# A nanobody against a bacterial four helix bundle protein

A glutamate, with an arginine and a histidine nearby, forms the polar centre of the site on this bacterial four helix bundle protein. Around it, the helices expose a mix of hydrophobic and acidic side chains.

Target sequence: MKSYRDLEIYTLSYDLAVKVHKISLKLPKYELYEEGSQIRRSSKGITSCIVEGYGRKKYKADFTKFIIYAHASCDETILHLNFLKDTHDFIAKEIEVLFDDYNKLGSKINKFLQYIETEWN

Starting nanobody (VHH) sequence: QLQLVESGGGLVQAGGSLRLSCTASGSISVMGWFRQGPGKEREFVAYIIILIDEPYYADSVKGRFTISRDNAKNTLYLQMNSLKSEDTAVYYCAALPKDNKNRLVWGKGTRVTVSS

In silico complex, binder last:
Amino acid sequence: MKSYRDLEIYTLSYDLAVKVHKISLKLPKYELYEEGSQIRRSSKGITSCIVEGYGRKKYKADFTKFIIYAHASCDETILHLNFLKDTHDFIAKEIEVLFDDYNKLGSKINKFLQYIETEWN
Amino acid sequence: QLQLVESGGGLVQAGGSLRLSCTASGSISVMGWFRQGPGKEREFVAYIIILIDEPYYADSVKGRFTISRDNAKNTLYLQMNSLKSEDTAVYYCAALPKDNKNRLVWGKGTRVTVSS
Repeated sequence: MKSYRDLEIYTLSYDLAVKVHKISLKLPKYELYEEGSQIRRSSKGITSCIVEGYGRKKYKADFTKFIIYAHASCDETILHLNFLKDTHDFIAKEIEVLFDDYNKLGSKINKFLQYIETEWN
Repeated sequence: QLQLVESGGGLVQAGGSLRLSCTASGSISVMGWFRQGPGKEREFVAYIIILIDEPYYADSVKGRFTISRDNAKNTLYLQMNSLKSEDTAVYYCAALPKDNKNRLVWGKGTRVTVSS
């Protein structure tokens, strides 16, 4: 492992954040600065927390802390996806496609946390 | 089959306070409060991410509302201070189940009316 770019959780979180960004721009104006702003922040936050954690990887506690925050941001993004699905019928089908991907991302982040907890020194 | 039971709504004068509570029957990843005012769309009020115990607030309630938890009772509280007429709404507890994140679970709602 030579860079955070080699992490599957980095690549997946980044690609999903780009999709979420583009979807959020289709929301009505009032949502653009409400739920749209929140979901853009949370989805991009997954990636930024992974990068920060990797940058501190020689310190297990710091590495673990940021990857926990990445998982929390993933759950937060899923919250916002659910809310947008439930309140905006016109975009619900596009959002529905993202649930499997974000659940898969969350599962992969959780497995990576278990790896750090057991294998990292 | 996560269930949410809300309480604490009612009639209050402007400037007053109310405390809402919501008890969950299962494991939660995110839990929070949303509201829908007369003729308005449902909007988020506050939520907490259970894993990191970190609250988030809508700008309209920041500084006036405080979210807190009692982990032993699996209960979320919303302390609402300095209430305004624009806070009049049905307040819904909502939760993201830890074991099924594809569906947000909603409470039945509790009505809050702020009179002048």

Every structure and binding outcome here was predicted, and nothing was measured. Numbering runs sequentially along each chain, not by an antibody scheme. Each candidate mutated the running best binder, initially the starting nanobody.

## The loops against the helices

With I52Y in place, the binder was predicted to fall far short of the running best. Ile52, in CDR2, had rested against target Tyr69 and Ala72. The candidate could not be placed reliably, perhaps because the ring did not fit there.

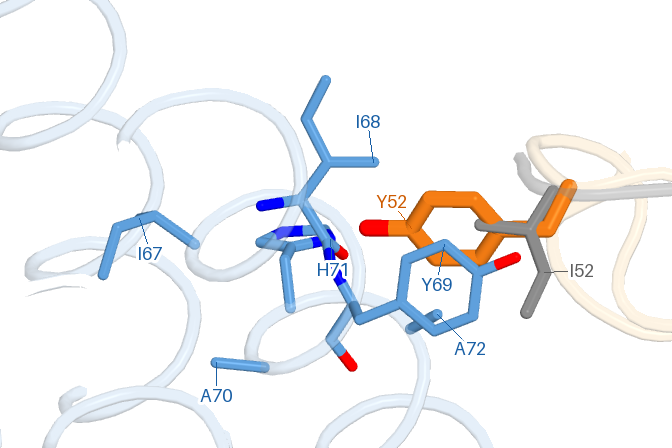
I52Y overlaid on the earlier pose, with the old side chain gray, the new one orange, and target residues including Tyr69 and Ala72 blue. The close-ups each come from a single predicted structure, whose polar contacts are dashed; only those that persist from model to model count as bonds in the text.

After L104Q, the binder was expected to bind much more loosely. Leu104, in CDR3, had touched target Leu79 and Asn82, with a backbone hydrogen bond to the latter. No dependable pose emerged to explain the loss.

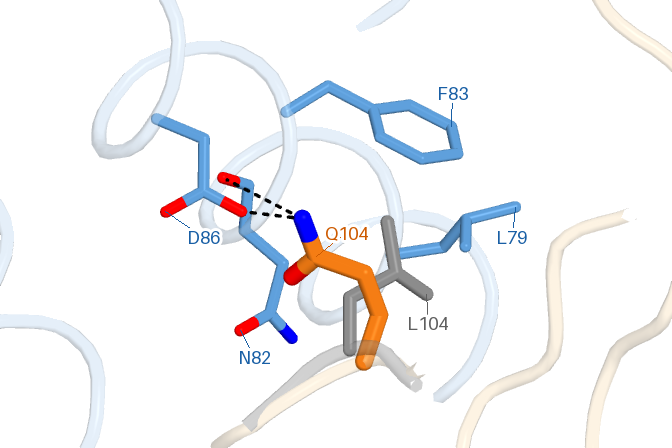
L104Q beside target Leu79, Asn82, Phe83 and Asp86.

Predicted binding after N102F deteriorated. Binder Asn102 had made a hydrogen bond to target Asn103 and a backbone one to Lys85. Phenylalanine lay against target Phe99 and Asn103 but made neither bond, suggesting that packing alone did not repay them.

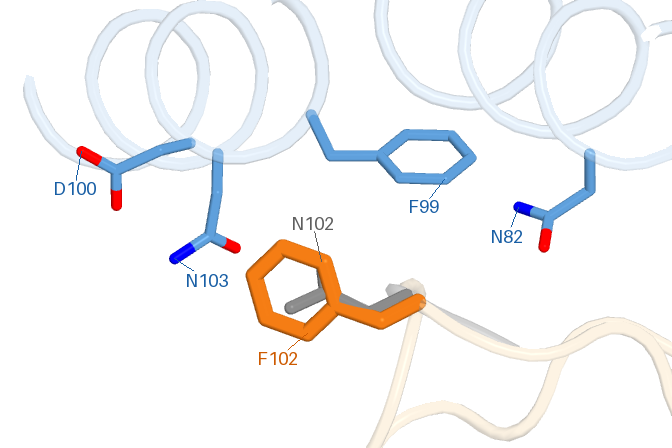
N102F near target Phe99, Asp100 and Asn103.

For S29N with E54I, expected binding was far weaker than the running best's. Binder Ser29 and Glu54 had only grazed target Asp75 and Tyr69, respectively. Such slight contacts did not explain the drop, and the new pose was uncertain.

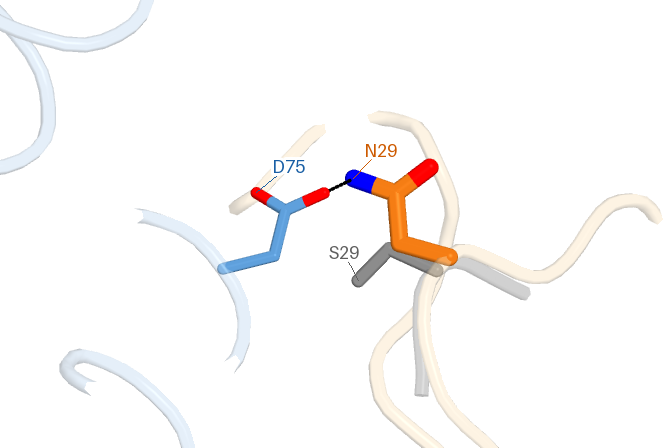
S29N beside target Asp75.

The model estimated that N102V diminished binding. Valine gave up the asparagine's hydrogen bonds and only brushed the target, while binder Leu51 lost contact with target Ala72. A small hydrophobic side chain apparently offered little here.

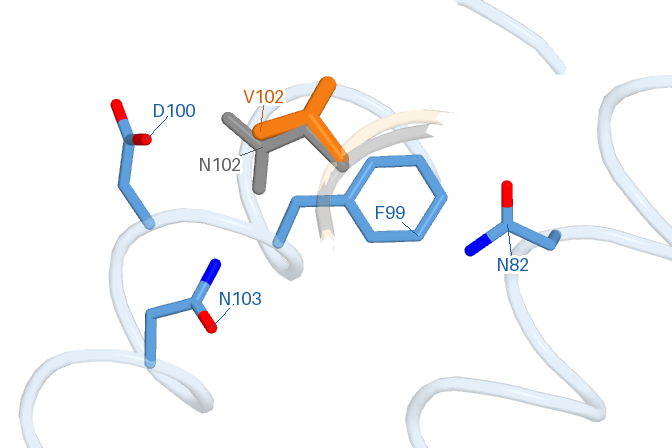
N102V near target Asn82, Phe99 and Asn103.

The candidate with V30E and I49A was predicted to underperform the running best by a wide margin. Binder Val30 had met target Asp75 and Leu79, and binder Ile49 had covered target Ala72 and Glu76. Charge repulsion and lost packing were both plausible, but the mutations came together and gave no reliable pose.

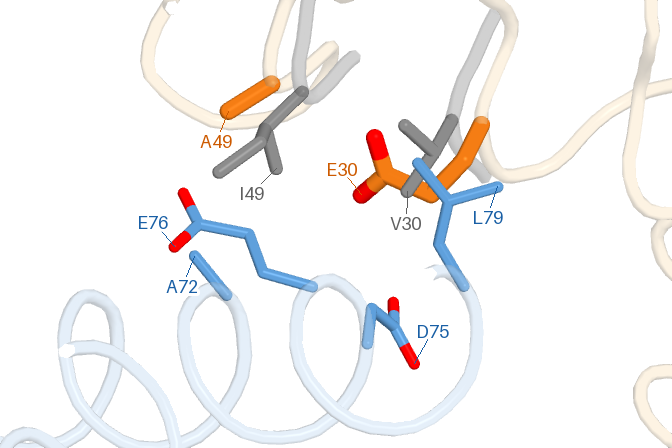
V30E and I49A with target Ala72, Asp75, Glu76 and Leu79.

With I52L in place, the binder did far worse than the running best in the prediction. Leucine matches isoleucine in size and hydrophobicity, yet its pose was as uncertain as tyrosine's. The surface at target Tyr69 and Ala72 may need isoleucine's particular branching.

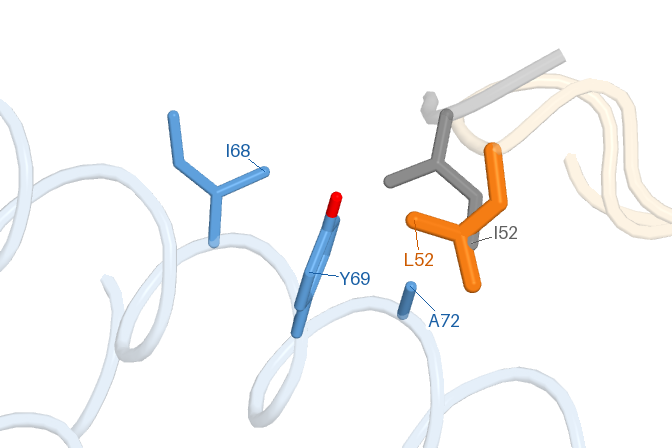
I52L beside target Ile68, Tyr69 and Ala72.

## Around target Glu76

After Y47K, the binder was predicted to bind tighter. Binder Tyr47 had hydrogen-bonded to target Arg41, Glu76 and His80. Lysine formed a salt bridge with Glu76 and hydrogen bonds to target Gln38 and His80, which probably outweighed its closeness to the positive Arg41. Among other shifts, binder Ser29 gained a hydrogen bond to target Asp75, and binder Leu104 lost its backbone bond. This candidate became the running best.

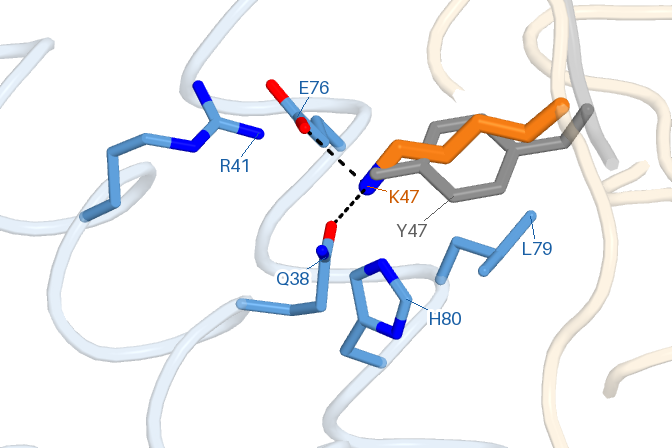
Y47K among target Gln38, Arg41, Glu76 and His80.

Modelled binding after I49F deteriorated sharply. Binder Ile49 had sat against target Ala72 and Glu76, and phenylalanine yielded no trustworthy pose. The ring may have been too bulky so close to the helix.

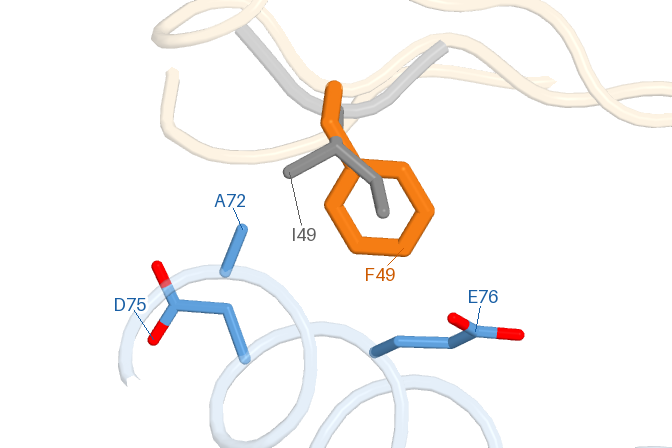
I49F near target Ala72, Asp75 and Glu76.

## CDR3 and the polar patches

For K101T, expected binding was weaker than the running best's. Binder Lys101 had formed a salt bridge with target Asp75 and leaned on Ile78. Threonine kept the backbone bond to target Asn82 and added a hydrogen bond to Asn103, seemingly too little to replace the charge pair and packing.

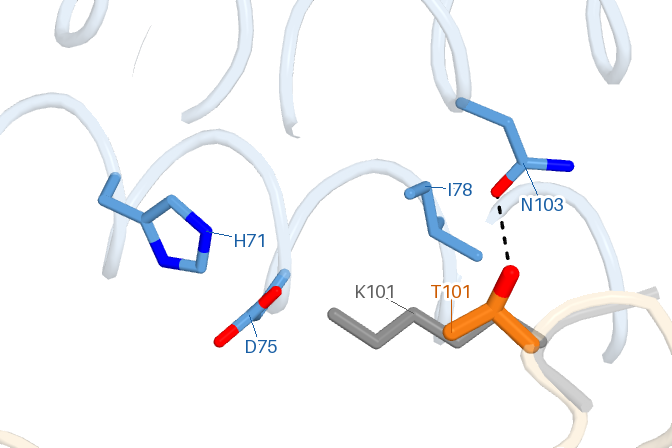
K101T with target Asp75, Ile78 and Asn103.

The model estimated that Y56N with N102Y boosted binding. Binder position 56 traded contact with target Arg41 for a hydrogen bond to Gln38. Binder Tyr102 lost the asparagine's bonds but lay against target Phe99 and Asn103 and hydrogen-bonded to Asp100. Tyrosine offers a hydroxyl that phenylalanine lacks, though neither mutation was tried alone, so the credit could not be divided. Both were carried forward.

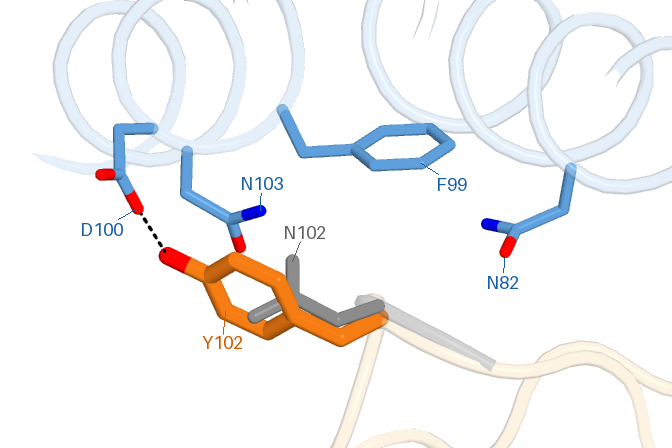
N102Y beside target Phe99, Asp100 and Asn103.

The L104Q candidate, on this new background, was predicted to trail the running best badly. Binder Leu104 had been touching target Leu79, Asn82 and Phe83, and glutamine again left the pose unresolved.

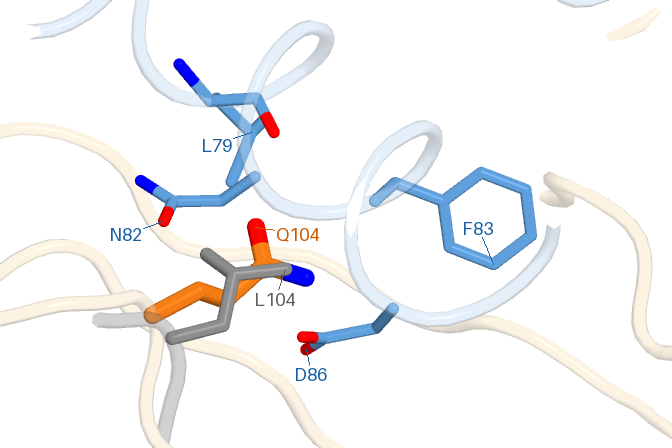
L104Q near target Leu79, Asn82 and Phe83.

With S29Y and K47H in place, the binder was computed to fall far below the running best. Binder Ser29 had bonded to target Asp75, and binder Lys47 had paired with target Glu76. Tyrosine might crowd the first contact and a mostly neutral histidine weaken the second, but no reliable pose supported either idea.

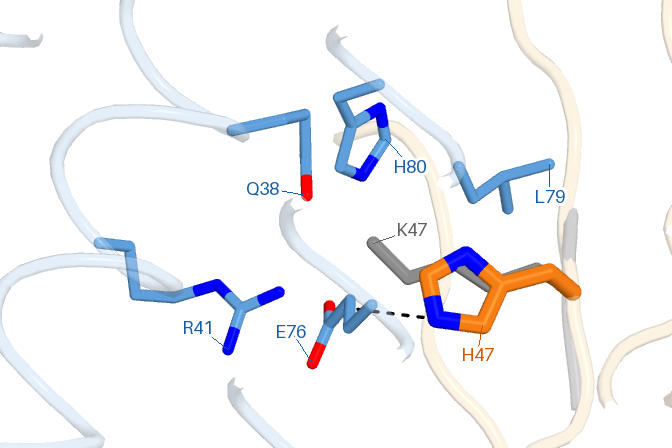
K47H among target Gln38, Arg41, Glu76 and His80.

After K101Y, the binder was expected to bind far more loosely. Tyrosine still touched target Ile78, but the salt bridge to target Asp75 became a hydrogen bond, and binder Ser29 lost its own bond there, as it had with threonine. Both results suggested that the positive charge mattered.

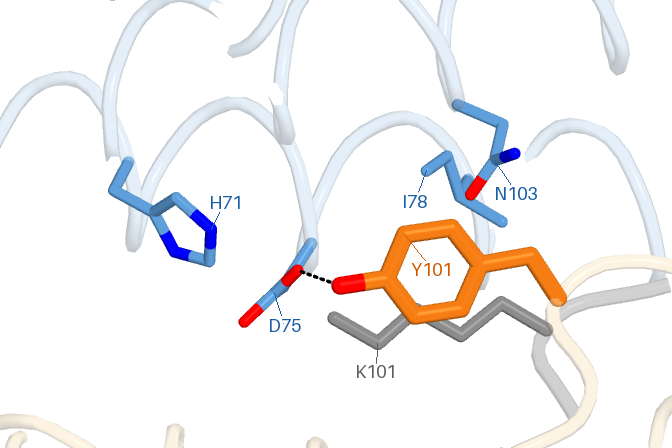
K101Y with target Asp75, Ile78 and Asn103.

## Along the helix from target Ile68 to Phe83

Predicted binding after L96V deteriorated. Binder Leu96 had spanned target Ile78 and Leu79, whereas the shorter valine reached only Leu79. Hydrogen bonds from binder Ser29 and Asn56 also disappeared, and added packing elsewhere apparently did not compensate.

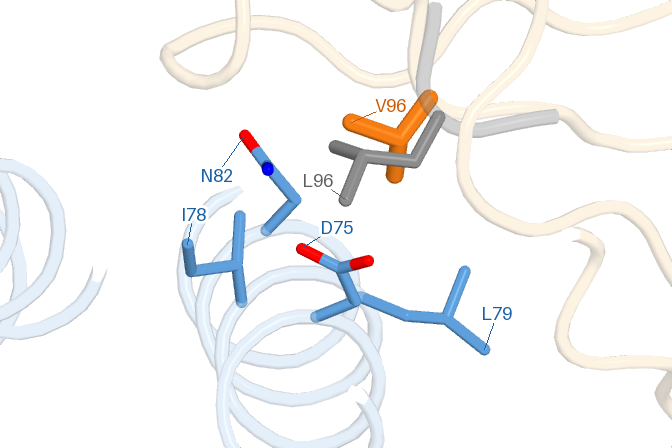
L96V beside target Ile78 and Leu79.

For I49V with L96N, expected binding was much weaker than the running best's. Binder Val49 kept isoleucine's partners, while Asn96 lost target Ile78 and gained a hydrogen bond to target Asn82. Hydrogen bonds from binder Ser29, Tyr102 and Arg103 vanished. Losing Ile78 echoed L96V, but either mutation could have contributed.

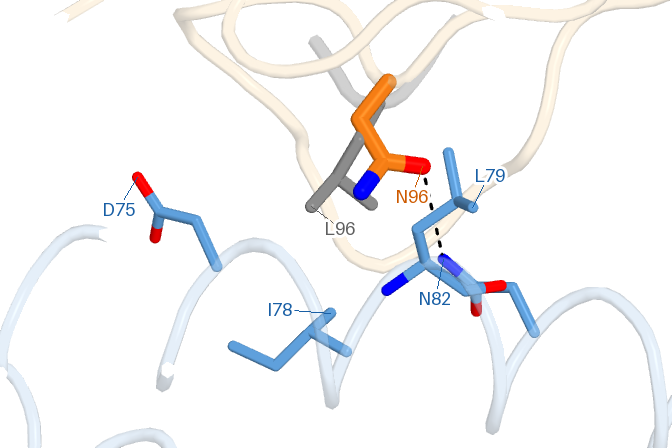
L96N near target Ile78, Leu79 and Asn82.

The model estimated that L51F greatly diminished binding. Leucine and phenylalanine at this CDR2 position both touched target Ile68, so the contacts did not explain the result.

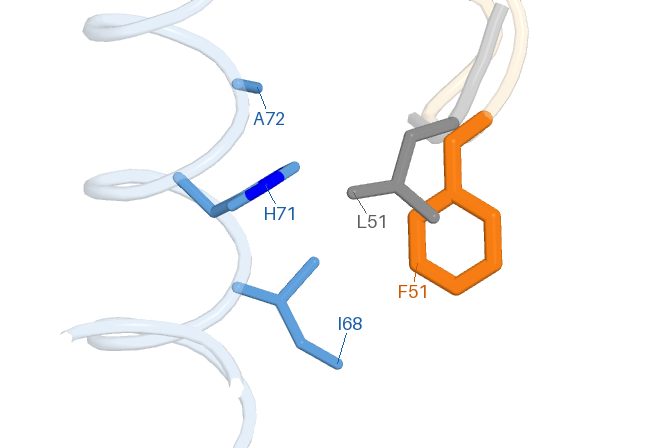
L51F beside target Ile68, His71 and Ala72.

The candidate with Y102I and L104Y was predicted to underperform the running best severely. Isoleucine could not reproduce binder Tyr102's hydrogen bond to target Asp100, and binder Tyr104 may have crowded target Leu79, Asn82 and Phe83. With the pose uncertain, both remained guesses.

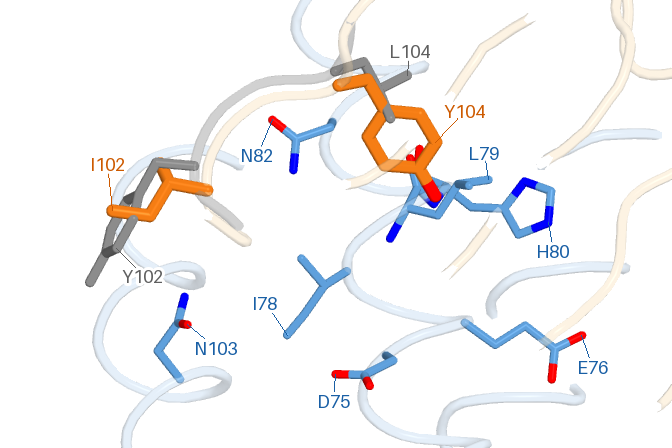
L104Y and Y102I overlaid on the earlier pose, near target Leu79, Asn82 and Asn103.

With L104N in place, the binder was predicted to outperform the running best. Asparagine lost leucine's contact with target Phe83 but kept Leu79 and Asn82, and it hydrogen-bonded to the backbone of Leu79. Binder Tyr102 gained a backbone bond to target Lys85, while binder Arg103 lost one to target Asn82. Being one carbon shorter than glutamine may have put asparagine's amide in a better position. This mutation was kept.

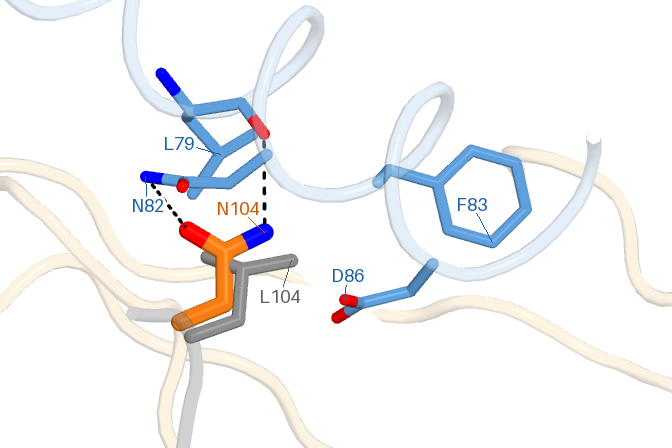
L104N beside target Leu79, Asn82, Phe83 and Asp86.

## The whole interface

The overall best design carried Y47K, Y56N, N102Y and L104N. It was predicted to bind far better than the starting nanobody, with a confidently modelled interface.

Final sequence: QLQLVESGGGLVQAGGSLRLSCTASGSISVMGWFRQGPGKEREFVAKIIILIDEPNYADSVKGRFTISRDNAKNTLYLQMNSLKSEDTAVYYCAALPKDNKYRNVWGKGTRVTVSS

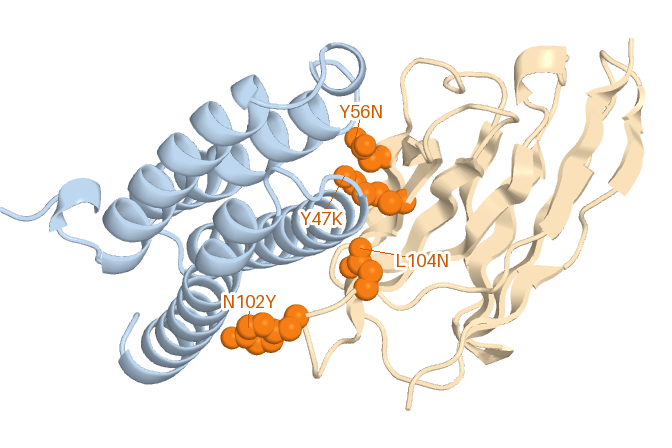
The final complex, with the target pale blue, the binder pale orange and the mutated side chains as orange spheres.

The predictions favored positive partners for the target's central acids: binder Lys47 for target Glu76, and binder Lys101 for target Asp75. Along the same helix, they favored keeping the binder's aliphatic Ile49, Leu51, Ile52 and Leu96, and probably Val30. At binder position 104, they preferred a short amide able to reach the target backbone. Binder Asn56 and Tyr102 were favored as a pair, hydrogen-bonding to target Gln38 and Asp100.

On the binder, the predictions argued against aromatic rings at 49, 51 and 52, a shorter side chain at 96, loss of charge at 101, and purely hydrophobic residues at 102. Similar chemistry was no guarantee either: leucine at 52 and glutamine at 104 each closely resembled the favored residue, yet both were predicted to weaken binding sharply.